Scientist: The target is a sulfur relay protein of the TusE/DsrC/DsvC family, from Pseudomonadota, and the stretch we have may be only one domain of it. Target sequence: MSEARATADTLLIEGTEYRLDQGGYLLDSSCWTKGFAEAMAVKESLQLNPEHWQLIEFARNHYFRYDDTPAMRVLVKWTRKQFGNENGNSRYLYRLFPEGPGKQLSLLAGLPKPVSCI
The binder is an antibody Fv, a heavy and a light variable domain. Starting sequences: VH: EVQLVESGGDLVKPGGSLKLSCAASGFTFSSYIMSWVRQTPDKRLEWVATIRRRPVHTYYPDTVKGRFTISRDNAKNTLYLQMSSLKSEDTAMYYCTRGKQKGGALTGAMDYWGQGTSVTVSS VL: NIMMTQSPSSLAVSAGEKVTMNCKSSQSLLLGDDGNNYLAWYQQKPGQSPKLLIYWASNRYSGVPDRFTGSGSGTDFTLTISSVQTEDLAVYYCHQGHLDQPWTFGGGTKLEIK

The two are predicted to dock like this:
Amino acid sequence: MSEARATADTLLIEGTEYRLDQGGYLLDSSCWTKGFAEAMAVKESLQLNPEHWQLIEFARNHYFRYDDTPAMRVLVKWTRKQFGNENGNSRYLYRLFPEGPGKQLSLLAGLPKPVSCI
Amino acid sequence: EVQLVESGGDLVKPGGSLKLSCAASGFTFSSYIMSWVRQTPDKRLEWVATIRRRPVHTYYPDTVKGRFTISRDNAKNTLYLQMSSLKSEDTAMYYCTRGKQKGGALTGAMDYWGQGTSVTVSS
Amino acid sequence: NIMMTQSPSSLAVSAGEKVTMNCKSSQSLLLGDDGNNYLAWYQQKPGQSPKLLIYWASNRYSGVPDRFTGSGSGTDFTLTISSVQTEDLAVYYCHQGHLDQPWTFGGGTKLEIK
Repeated sequence: MSEARATADTLLIEGTEYRLDQGGYLLDSSCWTKGFAEAMAVKESLQLNPEHWQLIEFARNHYFRYDDTPAMRVLVKWTRKQFGNENGNSRYLYRLFPEGPGKQLSLLAGLPKPVSCI
Repeated sequence: EVQLVESGGDLVKPGGSLKLSCAASGFTFSSYIMSWVRQTPDKRLEWVATIRRRPVHTYYPDTVKGRFTISRDNAKNTLYLQMSSLKSEDTAMYYCTRGKQKGGALTGAMDYWGQGTSVTVSS
Repeated sequence: NIMMTQSPSSLAVSAGEKVTMNCKSSQSLLLGDDGNNYLAWYQQKPGQSPKLLIYWASNRYSGVPDRFTGSGSGTDFTLTISSVQTEDLAVYYCHQGHLDQPWTFGGGTKLEIK
């Protein structure tokens, strides 16, 4: 019996079970809900503000459009456009996601582990 | 030239199983999302499954979820559809399709369709 | 699921006439921030597989004659054939290709040439 790609953990939210891989990323991105993001935020010790939600929505749209999670340069460019030039930098993104913008954004957005873990 | 050639369609009894194959050539198979679309006898088109460029990312409508499994073998340039617990409403022509991309983005459209393989589920 | 409704279900015209057929979605197909409508049109001639005509509502696929024009946005879409040719005998399907919802097709419009 292969164990390699089996569910490594689960997250139970109001009777709904969400299956996570070995890195803690949601296995089925189509099952994602805002409730999942909120529960994951608690696990990540994050308080989600409107900018977090806008970035989560952006990352999900990007993933479904390109079949890839957004790279740091893509996040910075989008953040500059949406939140102004003074916030269009990696420093601002690390303030929102202290453990790594790519990593934490994918965890919250129910996306696979990023190819470039920043 | 892009080619998609389906095979494996057959007459099966309800509750039976069948595996369809689609041989792809003329493009970089691993770079494209692939789908199965079926056409029922009344000529309605119905999406059946999509597999993204990574096999773990598969999608199904509720009508086939749990019964059908789409997979791909990028080394063999082959798309598969494993069907189980077949029902009479699964009777259709099954087409293999390639997702249209523009500038790396998915368009949601399907720019190449195979000739189809016929599946009949009947007692 | 997003419902796709095509009208008319069939029509017959003489060669050279202009044809317009409609497709309506139950939800907006203008997705994300890229400004694209995720709607496609397919042509299926008798005995053949469907062929892509239009993607992103108005982008003509390579090799498709200029007489085919896709238009519309949001929930209301139109396929126009400016001067119908005899080889245009087919069923025309609209399709929504929403990137994170199940894909659905319209019921088709059958075009006959008198």
Where on the target does it sit?

Colleague: The modelled site is mostly helical. It takes in Ser29 to Cys31, a run from Phe58 to Tyr66, and Trp78 and Lys81, with loop residues such as Glu3, Arg5, Asp28, Asp67, Asp68 and Pro112 around them. So it mixes aromatic rings with both charges: arginines at 60 and 65, aspartates at 67 and 68. Every structure and every binding effect we discuss is a computational prediction, not a measurement. Residue numbers simply count along each chain. For the starting design, the model offers no placement on the target that we can trust.

Scientist: Take light Leu99Pro, in CDR-L3. Does this variant represent an improvement in binding to the target?

Colleague: No, a regression is predicted, so the parent stays as it is. Proline is more rigid than leucine and shaped differently, but neither parent nor variant has a dependable pose. The contacts can't tell us why it loses.

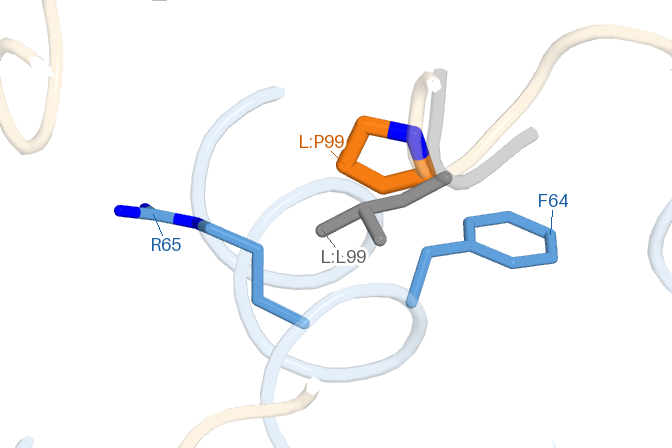
Close-up of light Leu99Pro, old side chain gray and new one orange, with the target's Phe64 and Arg65 in blue. Throughout, dashed lines are the polar contacts of just the one model drawn; the description keeps to bonds found in a majority of the models.

Scientist: How would binding shift if the binder took on light Gly32Gln, in CDR-L1?

Colleague: It would likely weaken, by prediction, and the parent is kept. The swap puts a long polar side chain where there was none. That extra bulk may be unwelcome in the loop, though with no reliable pose on either side this is only an inference.

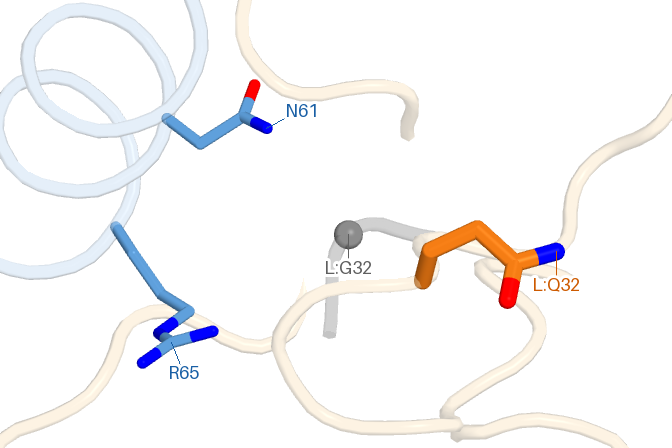
Close-up of light Gly32Gln, with the target's Asn61 and Arg65 drawn.

Scientist: Back to light position 99, now with a ring: Leu99Phe. Beneficial, detrimental or neutral?

Colleague: Detrimental, according to the predictions, and the parent doesn't change. Phenylalanine stays hydrophobic but is larger than leucine. Again the model commits to no placement before or after, so the cause stays open.

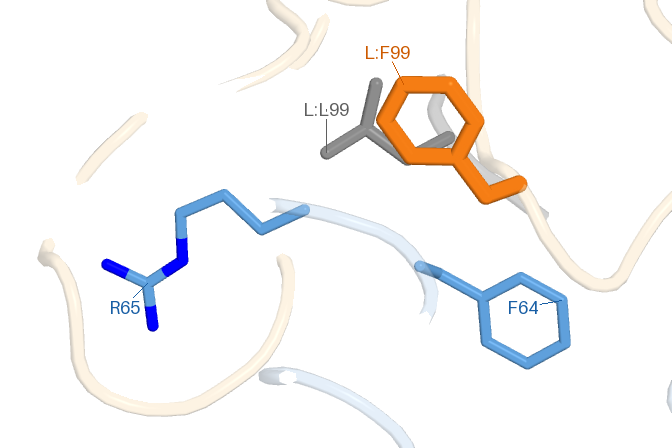
Close-up of light Leu99Phe, with the target's Phe64 and Arg65 drawn.

Scientist: Would light Tyr38Ala, in CDR-L1, be a step backward for this binder?

Colleague: Yes, predicted binding worsens, and the parent remains. Alanine gives up both the aromatic ring and the hydroxyl group. Perhaps one of them is useful here, but there are no trustworthy contacts to show which.

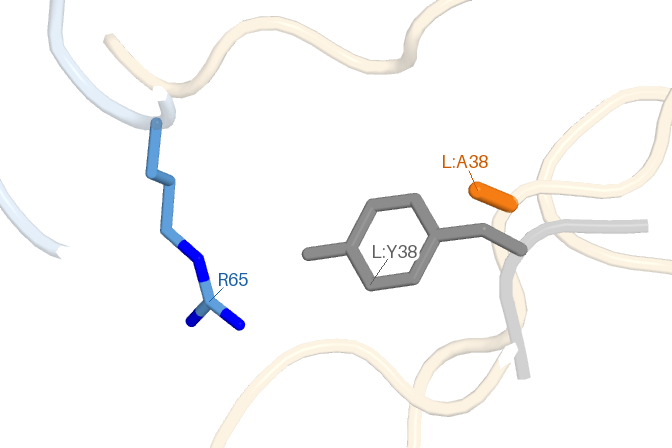
Close-up of light Tyr38Ala, with the target's Arg65 drawn.

Scientist: Now four swaps at once: heavy His57Phe in CDR-H2, heavy Gln101Lys in CDR-H3, and light Leu99Pro and Asp100Gly in CDR-L3. Is that variant an improvement?

Colleague: No, the prediction is a regression, and the parent holds. Leu99Pro also lost when tried alone, but the other three can't be separated here. The pose is uncertain throughout, so I wouldn't blame any one of them.

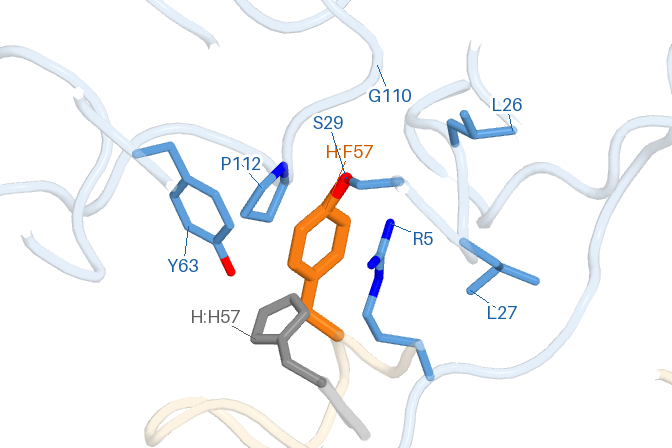
Close-up of heavy His57Phe, with the target's Arg5, Leu26, Leu27, Ser29, Tyr63, Gly110 and Pro112 drawn.

Scientist: What happens to binding with heavy Arg52Tyr, in CDR-H2?

Colleague: It would likely weaken, the model says, so the parent is unchanged. A positive charge is exchanged for a polar aromatic ring. Whether the charge itself matters can't be read from this result, because neither version is placed with confidence.

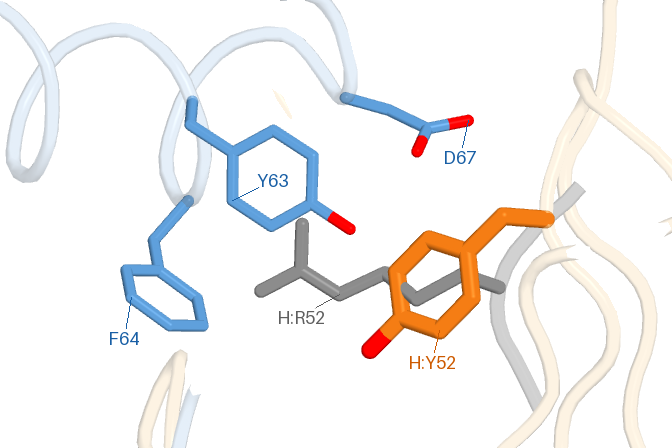
Close-up of heavy Arg52Tyr, with the target's Tyr63, Phe64 and Asp67 drawn.

Scientist: Choose one label for heavy Leu106Tyr, in CDR-H3: beneficial, detrimental or neutral.

Colleague: Beneficial, as predicted, and this variant becomes the parent. The model now settles on a pose, in which Tyr106 forms a hydrogen bond with the target's Arg65, backbone to backbone. That bond doesn't involve the tyrosine side chain, so it doesn't show directly why tyrosine beats leucine.

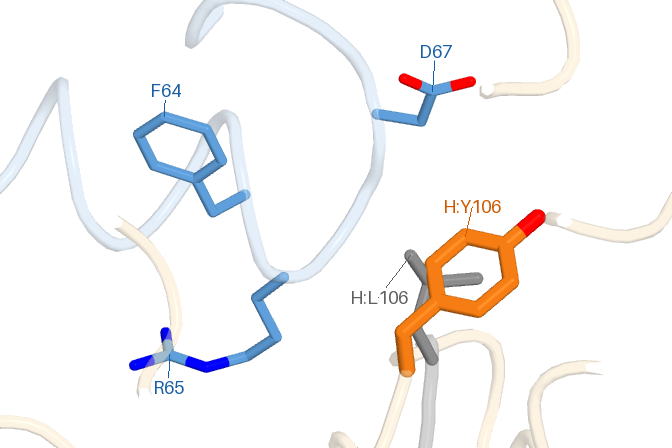
Close-up of heavy Leu106Tyr, with the target's Phe64, Arg65 and Asp67 drawn.

Scientist: Next, heavy Arg52Trp and Gly104Tyr, with light Leu31Asn and Asp34Trp. Would this be a step backward?

Colleague: Yes, and a large one by prediction; the parent stays. In the parent, heavy Arg52 pairs with the target's Asp67, lies against Phe64 and hydrogen-bonds to Phe64's backbone. Heavy Gly104 only grazes Arg65 and Tyr66. Light Leu31 rests on Asn61, and light Asp34 forms a salt bridge with Arg65. The variant has no dependable pose. Losing the negative charge opposite Arg65 may be part of it, but four swaps came together and none can be singled out.

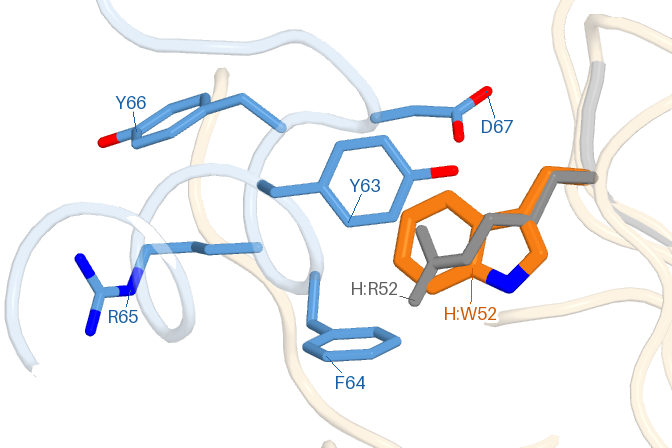
Close-up of heavy Arg52Trp, the variant laid onto the parent's pose, with the target's Tyr63, Phe64, Arg65, Tyr66 and Asp67 drawn.

Scientist: Another set of four: heavy Arg52Phe, His57Ile and Tyr106Leu, plus light Leu99Glu. Does it improve binding to the target?

Colleague: No, a severe regression is predicted, and the parent is kept. Besides the Arg52 contacts, the parent has heavy His57 hydrogen-bonded to the target's Tyr63 and touching Pro112, while light Leu99 nestles against Asn61, Phe64 and Arg65. The variant loses its reliable pose. Tyr106Leu reverses a swap that helped on its own, which probably hurts, but the shares of the other three are unknown.

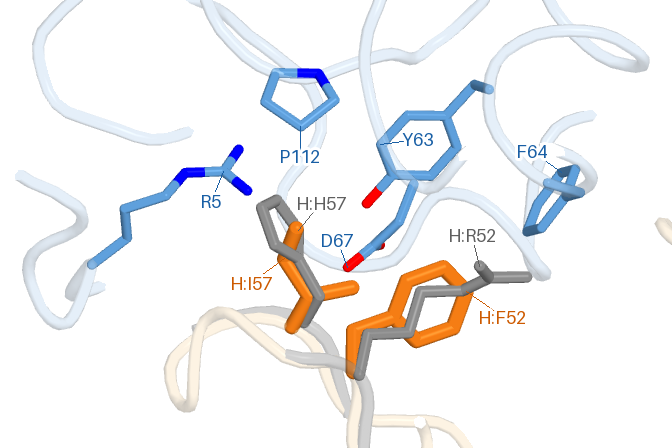
Close-up of heavy Arg52Phe and His57Ile, the variant laid onto the parent's pose, with the target's Arg5, Tyr63, Phe64, Asp67 and Pro112 drawn.

Scientist: How would binding shift with heavy His57Trp and light Gln101Pro together?

Colleague: It would probably strengthen, by prediction, and this is the new parent. His57 had a hydrogen bond to the target's Tyr63 and contact with Pro112. Trp57 instead hydrogen-bonds to the backbone of Leu27 and covers Ser29, Tyr63, Leu111 and Pro112. Light residue 101 has no steady contact before or after. The pose also moves: heavy Tyr106 now meets Phe64, while heavy Arg54 gives up a salt bridge with Asp68. Tryptophan's broad aromatic surface may suit this patch, but the two swaps aren't separated.

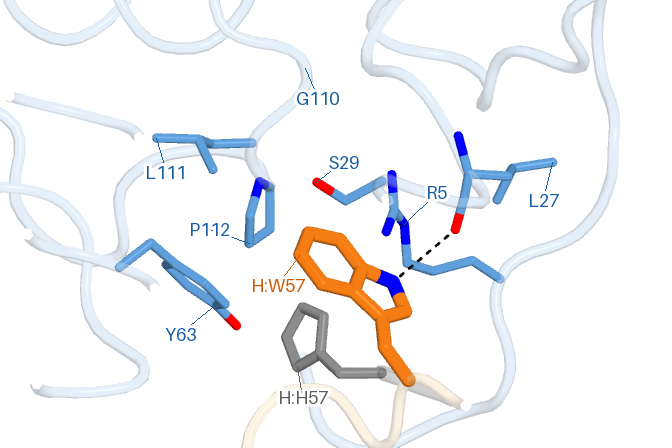
Close-up of heavy His57Trp, with the target's Arg5, Leu27, Ser29, Tyr63, Gly110, Leu111 and Pro112 drawn.

Scientist: And light Asp100Glu, in CDR-L3: beneficial, detrimental or neutral?

Colleague: Neutral, in the predictions, so the parent isn't replaced. Asp100 comes only slightly near the target's Arg60. Glu100, one carbon longer, forms a salt bridge with it and also touches Phe64. Meanwhile heavy Tyr106 and light Tyr38 lose their contact with Phe64, though heavy Tyr59 gains one. The gains and losses may roughly cancel.

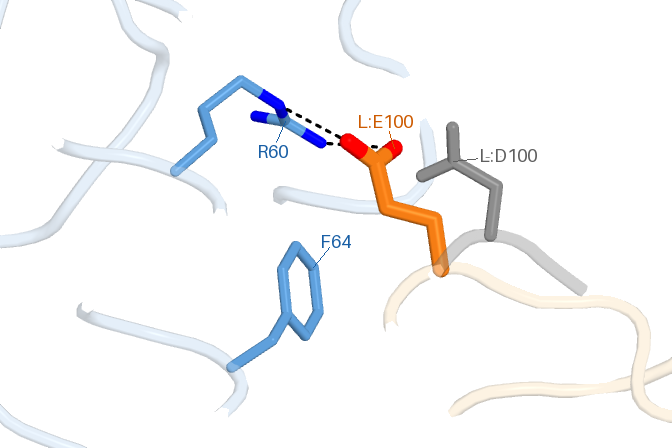
Close-up of light Asp100Glu, with the target's Arg60 and Phe64 drawn.

Scientist: Then heavy Arg52Tyr and Tyr59Phe, both in CDR-H2, with light Leu99Pro and Asp100Glu. A step backward?

Colleague: No, a step forward by prediction, and it becomes the parent. Tyr52 loses arginine's salt bridge with the target's Asp67, but keeps a hydrogen bond to the backbone of Phe64 and its contact with both residues. At heavy 59, tyrosine touched only Ser30; phenylalanine also reaches Tyr63 and Phe64. Light Pro99 trades Asn61 and Phe64 for Arg65, and Glu100 pairs with Arg60. As the pose shifts, heavy Lys65 gains a salt bridge with Asp28, and light Tyr38 a hydrogen bond to Arg65. Arg52Tyr and Leu99Pro each lost alone against the first parent, so context seems to matter, and the credit belongs to the set.

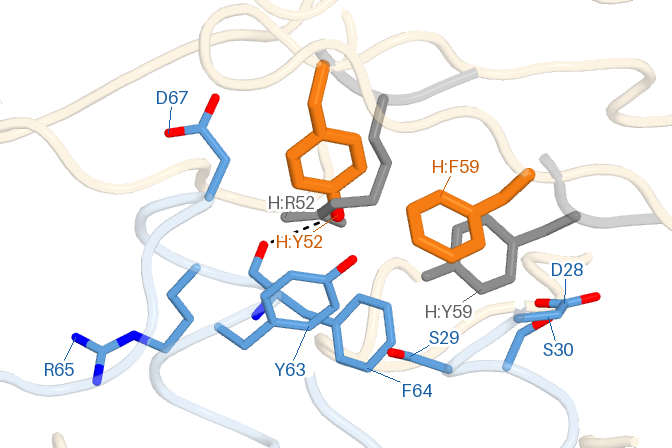
Close-up of heavy Arg52Tyr and Tyr59Phe, with the target's Asp28, Ser29, Ser30, Tyr63, Phe64, Arg65 and Asp67 drawn.

Scientist: Does heavy Trp57Phe represent an improvement in binding?

Colleague: Yes, an improvement is predicted, and the parent is updated. Trp57 touches the target's Tyr63, Asp67, Asp68 and Pro112; Phe57 keeps only Tyr63 and Asp67. Light Asp33 gains a hydrogen bond to Trp78. The smaller ring may simply fit better, since its own contacts shrink and don't account for the gain.

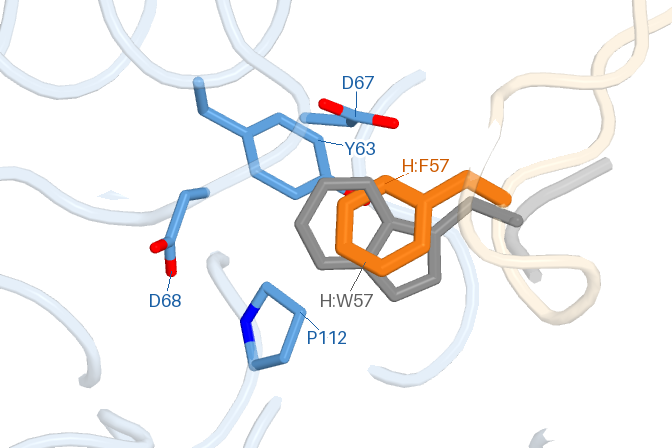
Close-up of heavy Trp57Phe, with the target's Tyr63, Asp67, Asp68 and Pro112 drawn.

Scientist: How would binding respond to heavy Gly103Trp, in CDR-H3, combined with light Asp33Glu, in CDR-L1?

Colleague: It would likely weaken a great deal, by prediction, and the parent stands. Gly103 makes only slight contact with the target's Tyr66, while Asp33 sits against Phe58 and hydrogen-bonds to Trp78. With both swaps in place the reliable pose is gone. A tryptophan in place of glycine may crowd the interface, but the pair was never split.

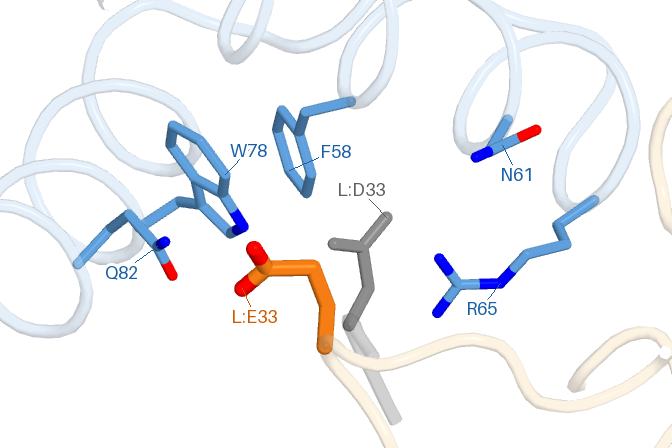
Close-up of light Asp33Glu, the variant laid onto the parent's pose, with the target's Phe58, Asn61, Arg65, Trp78 and Gln82 drawn.

Scientist: Which label fits heavy Ala105Trp, also in CDR-H3?

Colleague: Detrimental, by prediction, so the parent is retained. Ala105 touches the target's Tyr66; Trp105 touches His62 and Arg65 as well, and a few contacts appear elsewhere. On contacts alone it looks richer, so they don't explain the loss. The cost of fitting such a large side chain is one possibility.

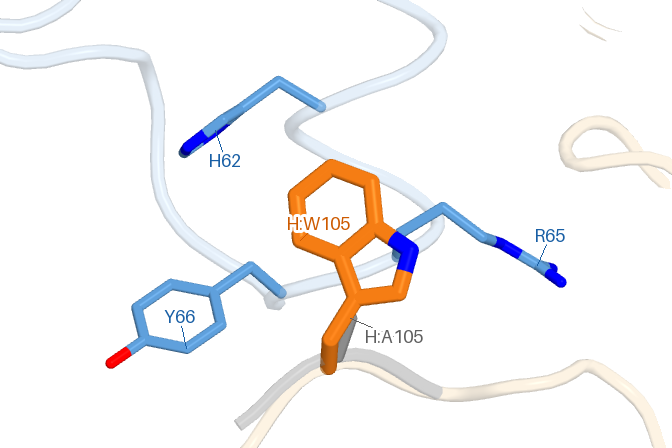
Close-up of heavy Ala105Trp, with the target's His62, Arg65 and Tyr66 drawn.

Scientist: Would heavy Tyr52Phe be a step backward?

Colleague: No, a step forward is predicted, and this variant becomes the parent. Tyr52's hydrogen bond to the backbone of the target's Phe64 goes with its hydroxyl. Phe52 still touches Phe64 and Asp67, and adds Tyr63. Nearby, heavy Ile33 reaches Asp67, Phe57 swaps Asp67 for Pro112, and Tyr106 rests on Arg65. A less polar ring may sit more comfortably beside Tyr63 and Phe64.

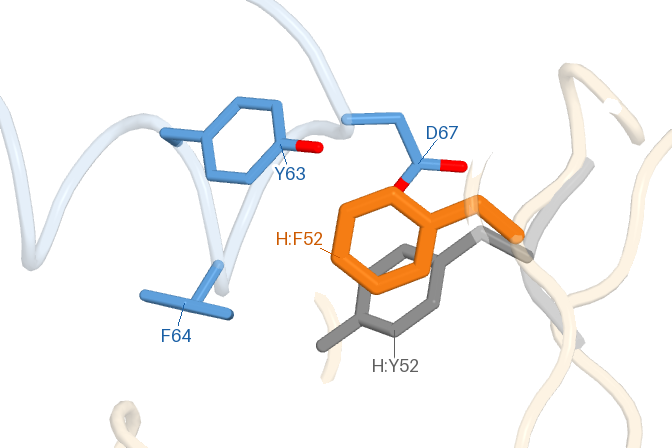
Close-up of heavy Tyr52Phe, with the target's Tyr63, Phe64 and Asp67 drawn.

Scientist: Where does that leave the design?

Colleague: That last variant is the best overall, predicted to bind far better than the start, with a confident pose. It carries heavy Arg52Phe, His57Phe, Tyr59Phe and Leu106Tyr, and light Leu99Pro, Asp100Glu and Gln101Pro. Final sequences: VH: EVQLVESGGDLVKPGGSLKLSCAASGFTFSSYIMSWVRQTPDKRLEWVATIFRRPVFTFYPDTVKGRFTISRDNAKNTLYLQMSSLKSEDTAMYYCTRGKQKGGAYTGAMDYWGQGTSVTVSS VL: NIMMTQSPSSLAVSAGEKVTMNCKSSQSLLLGDDGNNYLAWYQQKPGQSPKLLIYWASNRYSGVPDRFTGSGSGTDFTLTISSVQTEDLAVYYCHQGHPEPPWTFGGGTKLEIK

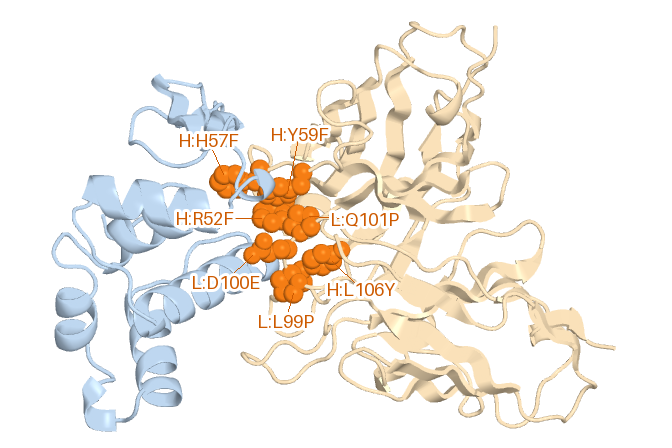
The whole final complex, target pale blue and binder pale orange, with the side chains that differ from the start as orange spheres.

Scientist: So what does this target want from a binder?

Colleague: The predictions favor aromatic rings from CDR-H2 against the target's Tyr63 and Phe64. At heavy 52 and 57, phenylalanine beat tyrosine and tryptophan respectively in single swaps, though only once the pose was established; in earlier sets, phenylalanine at either position was part of a losing variant. Phenylalanine at 59 is in the best design but was never tested alone. In CDR-H3, tyrosine at 106 has the clearest support, having won by itself.

Around those rings, the modelled interface matches charges. Heavy Arg53 and Arg54 pair with the target's Asp67 and Asp68, and heavy Lys65 with Asp28. Light Asp34 pairs with Arg65, and light Glu100 with Arg60. These are worth keeping, but the evidence is mostly the contacts themselves: Glu100 alone was neutral, and Asp34 was replaced only within a losing set. Light Tyr38 also looks worth keeping, since alanine there was worse.

As for what to avoid, the predictions disfavor bulk in place of small residues: heavy Ala105Trp and light Gly32Gln each lost alone, and large residues at heavy 103 and 104 appeared only in losing sets. Light 99 needs care. Phenylalanine lost alone, glutamate lost in a set, and proline lost early yet sits in the best design, so its value seems to depend on its neighbors. Light Pro101 touches Phe64 in the final model, but its own effect was never isolated.